The starting design is a 66-residue minibinder against the uncharacterized protein MSMEG_5790/MSMEI_5637 of Mycolicibacterium smegmatis. All structures and binding effects here are computed, not measured.

Target: MPAGVDLEKETVITGRVVDGSGQAVGGAFVRLLDGSDEFTAEVVASATGDFRFFAAPGTWTVRALSSAGNGNVTVAPTGAGIHEVDVKVA

Starting binder: DYLSREEVFKLVREITEKYFPNVQIIVMFKGKKFEKEKVLKEIEETLKYYKENAPDADYILFDFKN

Structure prediction before any mutation:
């Protein structure tokens, strides 16, 4: 069954999808790729561009596909808690 | 009947939006092929859980394992 997030144990990768002007891009398809570039999770960014993933510590790539372009960013959380990263699309 | 990760996400989105049109849908995958009937059952159980226990949640988390 689904459960709430335990930030003492869970690693959360969160952020916004933004364009080259820094404006939020809503509705982007955001994927989480593991160290082998395998698709592990997906979310559609909110109208304000927000996304979140629940992942283990390690190296991840966050990839956004949108009408304003595509982009990716690598994030490497070392432990539990919230890890913010924005993805710039162009 | 087996579904890919992309097909599971599409199915989750289509079903969830009928009942929770304003939530952010988050899907986590462990494995690459998923039995369609088990996916549908997990979706129904997850949506029931949120309706009964967290109807005002701003996201719904689905965690699929093969």
């Amino acid at each position: 069954m689904p459960a709430g997030v335990d930030l003492e144990k869970e690693t959360v990768i969160t952020g916004r999808v933004v364009d080259g002007s820094g404006q939020a891009v809503g509705g982007a398809f955001v994927r989480l790729l593991d160290g082998s570039d395998e698709f592990t999770a997906e979310v559609v960014a909110s109208a304000t561009g927000d996304f979140r993933f629940f992942a283990a510590p390690g190296t991840w790539t966050v990839r956004a596909l949108s009408s304003a372009g595509n982009g990716n960013v690598t994030v490497a959380p070392t432990g539990a808690g919230i890890h913010e990263v924005d993805v710039k699309v162009a | 009947d087996y579904l890919s990760r992309e097909e599971v996400f599409k199915l989750v989105r289509e079903i969830t939006e009928k009942y929770f049109p304003n939530v952010q849908i988050i899907v986590m995958f462990k494995g690459k092929k998923f039995e369609k009937e088990k996916v549908l059952k997990e979706i129904e159980e997850t949506l029931k859980y949120y309706k009964e226990n967290a109807p005002d949640a701003d996201y719904i988390l689905f965690d699929f394992k093969n």

The binder's first strand pairs with a target strand, binder V27 and F29 making backbone hydrogen bonds to target E42 and T40. Alongside, binder I26, Y59 and L61 cover a patch around target R52 and F54. The first helix lays F9 across target E42 to V44, and the second meets target P2. Salt bridges join binder E6, K32 and D58 to target R31, E38 and R52, respectively. This design is the first baseline, and any mutant that beats the baseline replaces it.

## Mutant 1: positions 28, 32 and 46

M28->V + K32->G + T46->A is a predicted loss. In the baseline, these residues supply a strand contact with target A41, a loop salt bridge to target E38 and a helix contact with target P2. All three side chains shrink, which could strip those contacts, but the mutant cannot be placed reliably and no single swap can be blamed.

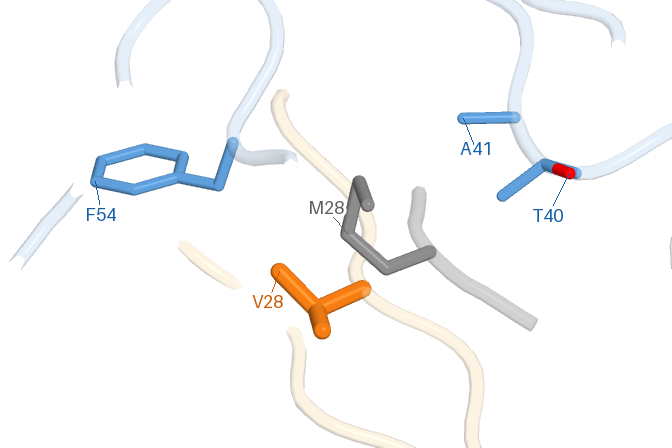
M28->V beside target T40, A41 and F54, with the old side chain gray, the new one orange and target residues blue. Dashes in these pictures mark polar contacts in a single prediction; the text follows the consensus of the predictions, so the two can differ.

## Mutant 2: positions 5, 42 and 59

R5->K + E42->G + Y59->F gives a large predicted gain and becomes the baseline. In the first helix, lysine keeps arginine's contact and backbone hydrogen bond with target F39 and adds a salt bridge to target E38. On the second strand, F59 still lies against target R52 and F54, so those contacts do not need the tyrosine hydroxyl. Binder position 42, in the second helix, has no steady contact either way, while binder F29 picks up target A41. The new charge pair is a plausible contributor, though the swaps are not tested separately.

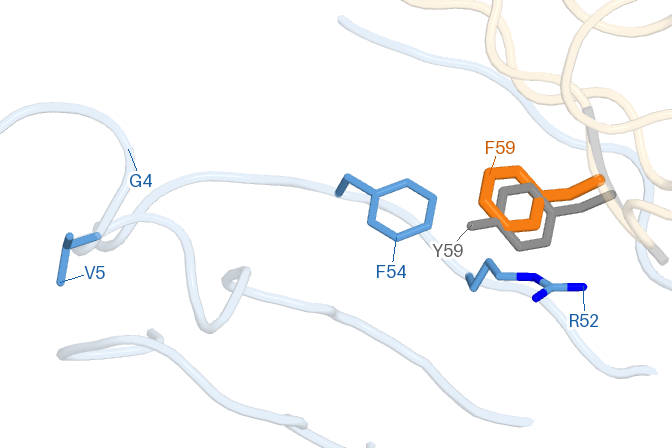
Y59->F with target G4, V5, R52 and F54.

## Mutant 3: positions 9 and 25

With F9->K + I25->V, predicted affinity decreases sharply. No dependable binding mode emerges. The baseline's F9 ring rests on target F29, E42, V43 and V44, whereas I25 only grazes the target strand. Putting a charge on that largely nonpolar patch is the likelier cause.

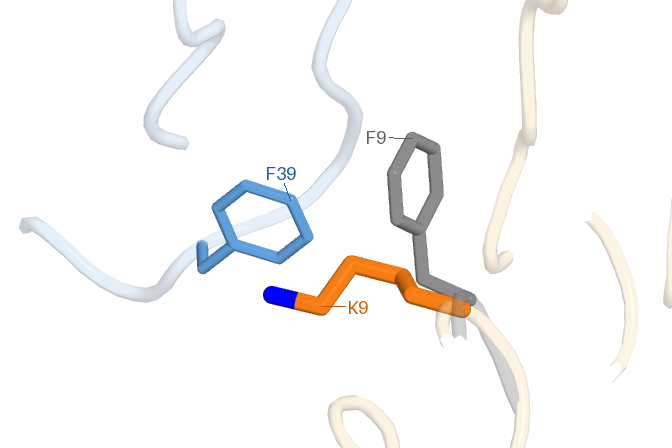
F9->K near target F39, with the old binder laid onto the new pose.

## Mutant 4: positions 16 and 63

T16->S + D63->R is favored by the calculation, and both swaps carry forward. Position 16, in the first helix, has no steady target contact before or after. On the second strand, arginine just reaches target E10 and F54, where aspartate had no steady partner, and a positive charge may suit that glutamate better. Binder E6 and M28 gain contacts with target F39 and F54, while binder Q24 loses its hydrogen bond to target R52 and binder F29 leaves target A41.

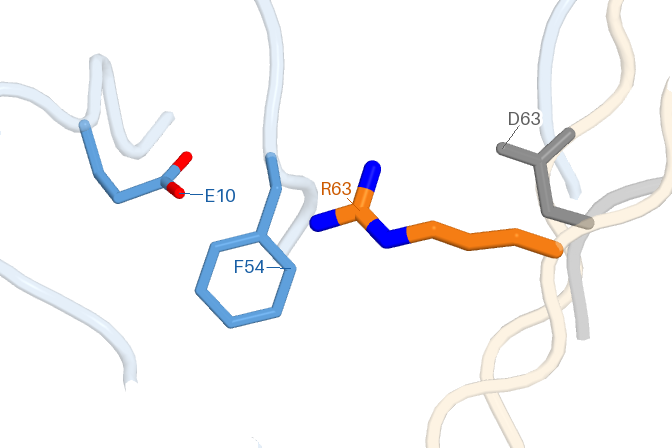
D63->R with target E10 and F54.

## Mutant 5: position 24

Q24->M is predicted to impair binding. This first-strand glutamine hydrogen bonds to the backbone of target V44 and D50. Methionine fits against target V43, D50 and F51 but loses those bonds, suggesting that the amide matters more than added nonpolar contact. The bridge from binder K32 to target E38 also disappears.

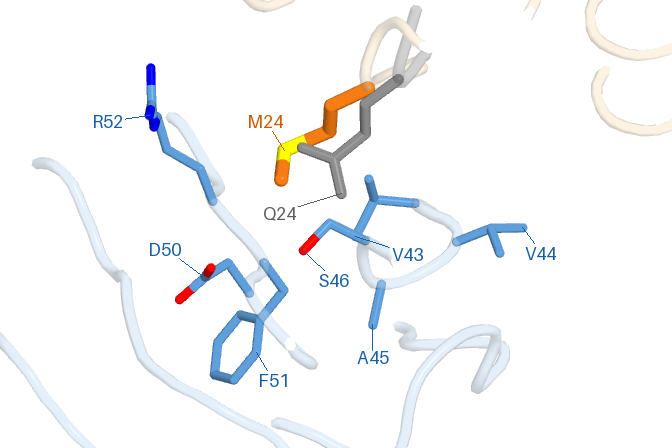
Q24->M among target V43 to S46 and D50 to R52.

## Mutant 6: position 30

K30->R leaves predicted affinity about the same, so the lysine stays. Neither side chain engages the target steadily from this first-strand position, and the charge is conserved.

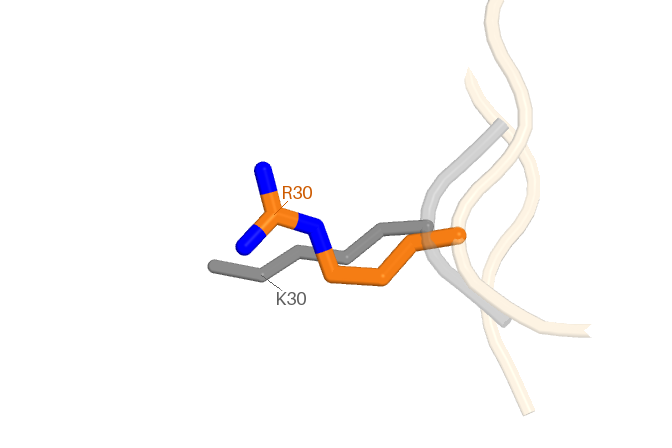
K30->R, with no target residue close enough to draw.

## Mutant 7: positions 27, 57 and 63

The calculation strongly disfavors V27->R + A57->V + R63->Y, and the mutant's placement is uncertain. Binder V27 pairs with the backbone of target E42, and replacing a strand-friendly valine with a long, charged residue may unsettle that pairing. The positive charge near target E10 goes too, while loop residue A57 has no steady contact to lose. These effects cannot be separated.

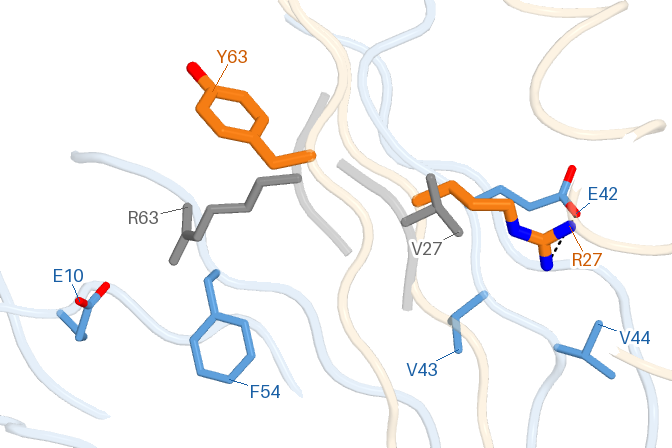
V27->R + R63->Y with target E10, E42, V43, V44 and F54.

## Mutant 8: position 50

Y50->I brings a slight predicted gain and joins the baseline. From the second helix, tyrosine only brushes target A3, whereas isoleucine settles against target P2. An aliphatic side chain plausibly suits the proline ring. Binder F29 loses some contact with target T40 but keeps the backbone hydrogen bond.

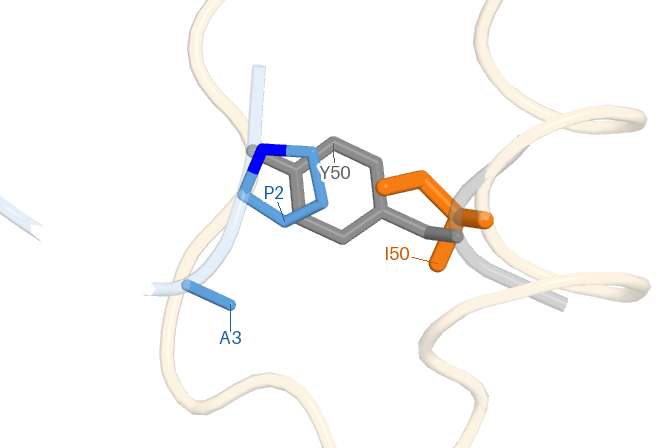
Y50->I beside target P2 and A3.

## Mutant 9: positions 5 and 28

K5->F + M28->W is a large predicted loss. Phenylalanine touches target F39, A41 and E42 but gives up lysine's salt bridge to E38 and hydrogen bond to F39. Tryptophan turns methionine's light contacts into a broad footprint that includes target L32, F54 and W60. Binder E6 also loses its bridge to target R31. The extra bulk apparently fails to replace the polar links, or is itself a poor fit.

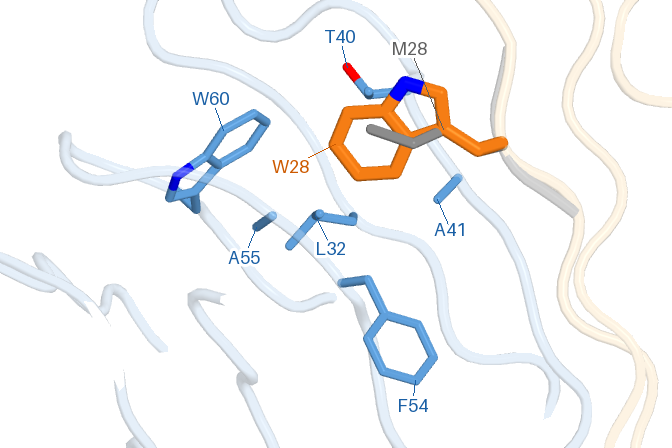
M28->W among target L32, T40, A41, F54, A55 and W60.

## Mutant 10: position 25

I25->S is neutral in the calculation and is not kept. Both residues merely skim the target strand around E42 and V43. Tolerance of serine here strengthens the suspicion that F9->K drives the loss in mutant 3.

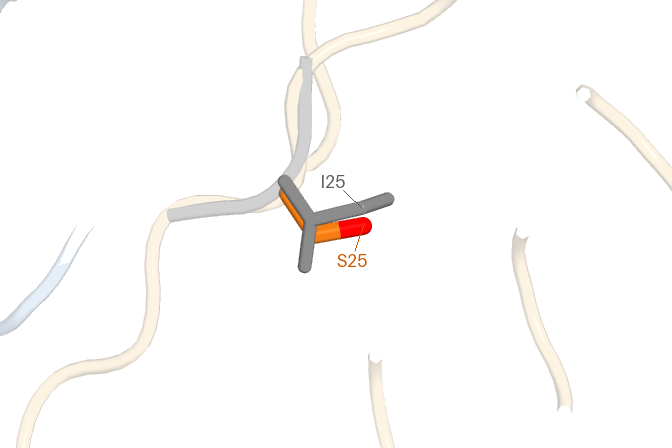
I25->S, with no target residue near enough to show.

## Mutant 11: positions 24, 29 and 32

Predicted affinity decreases steeply for Q24->E + F29->L + K32->G. With no trustworthy complex, the clues come from the baseline. Glutamate cannot donate hydrogen bonds as glutamine can, and would bring negative charge near target D50. Leucine removes the ring lying against target F39, and glycine removes the salt bridge to target E38. Any of these could contribute.

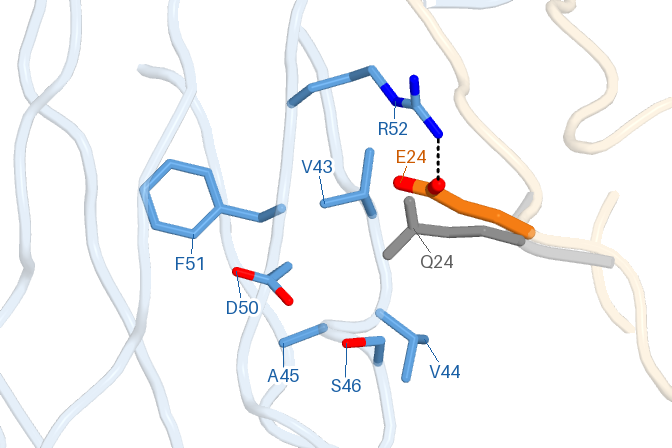
Q24->E with target V43 to S46 and D50 to R52.

## Mutant 12: positions 5 and 61

K5->L + L61->I is predicted to impair binding severely. Leucine stays against target F39 but loses both of lysine's polar links, while isoleucine on the second strand still meets target F54. The parallel with mutant 9 points toward position 5, although neither mutant isolates it.

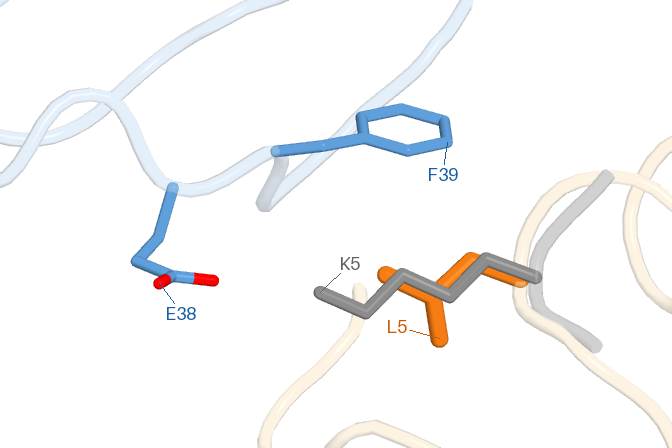
K5->L beside target E38 and F39.

## Mutant 13: position 61

L61->V makes little predicted difference, and the baseline stands. Valine preserves the contact with target F54, so a smaller, beta-branched residue seems acceptable, which further implicates K5->L in mutant 12. Binder K32 loses its bridge to target E38 as small contacts appear elsewhere, suggesting that this bridge is not essential.

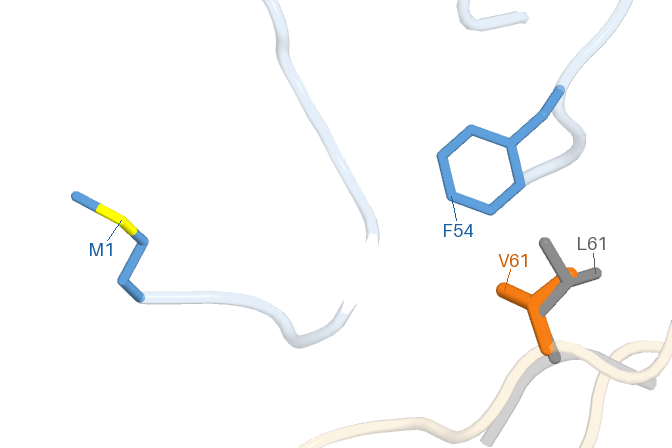
L61->V with target M1 and F54.

## Mutant 14: position 49

Predicted binding is essentially unchanged by Y49->W, which is not carried forward. This second-helix tyrosine has only a glancing contact with target M1, and the larger ring finds no steady partner. A salt bridge from binder D58 to target R52 forms without evident benefit.

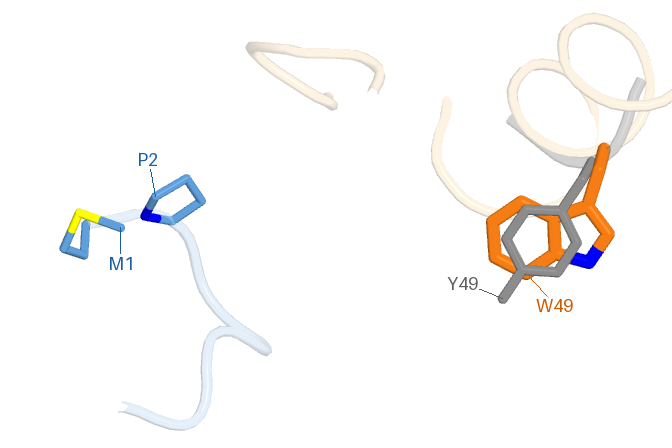
Y49->W near target M1 and P2.

## Mutant 15: positions 6, 49 and 57

E6->W + Y49->T + A57->F is heavily disfavored by the calculation. Tryptophan in the first helix leans on target F29 and R31, replacing glutamate's salt bridge to R31 and contact with F39. Binder T49 and F57 make no steady target contact. The lost charge pair is the most visible explanation, though the other swaps could disturb the binder's own fold.

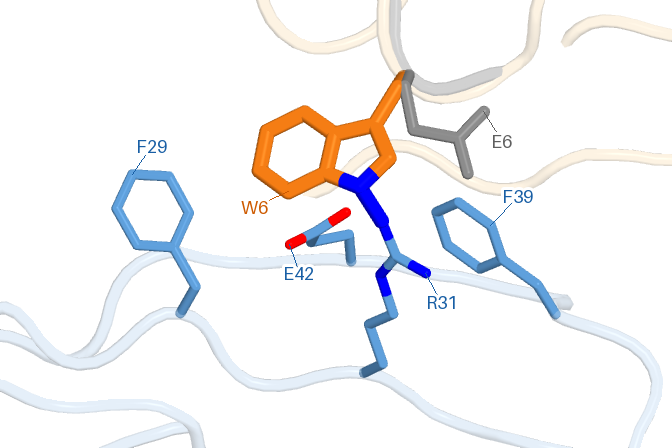
E6->W with target F29, R31, F39 and E42.

## What this target wants

The best design is mutant 8, a large predicted gain over the start, carrying R5->K + T16->S + E42->G + Y50->I + Y59->F + D63->R.

Final binder: DYLSKEEVFKLVREISEKYFPNVQIIVMFKGKKFEKEKVLKGIEETLKYIKENAPDADFILFRFKN

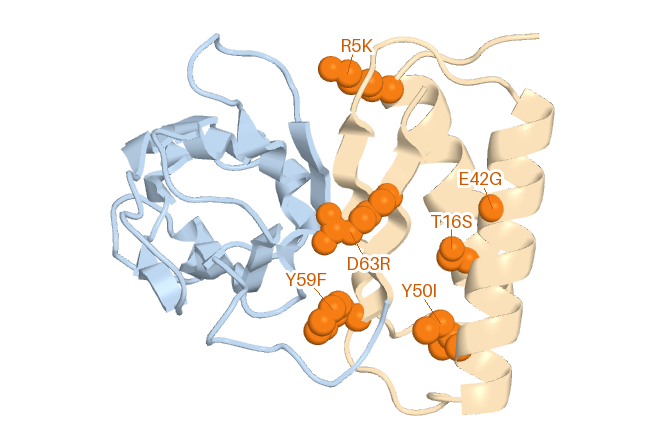
The final complex, target pale blue and binder pale orange, with side chains that differ from the start as orange spheres.

The predictions favor a binder strand paired with target T40 and E42 through F29 and V27, flanked by nonpolar side chains. These include an aromatic at position 9 over target V43 and V44, I26 and F59 against target R52, and leucine or valine at 61 on target F54. Isoleucine at 50 adds a little beside target P2.

They also favor specific polar partners: lysine at 5 for target E38 and the F39 backbone, glutamate at 6 for target R31, glutamine at 24 for the backbone of target V44 and D50, and possibly arginine at 63 near target E10. Binder positions 25, 30 and 49 tolerate the single swaps tried.

What to avoid, on these predictions, is a charge at position 9 or hydrophobic replacements at 5, 6 and 24, even when they touch more of the target. Of those warnings, only the one for position 24 rests on an isolated swap.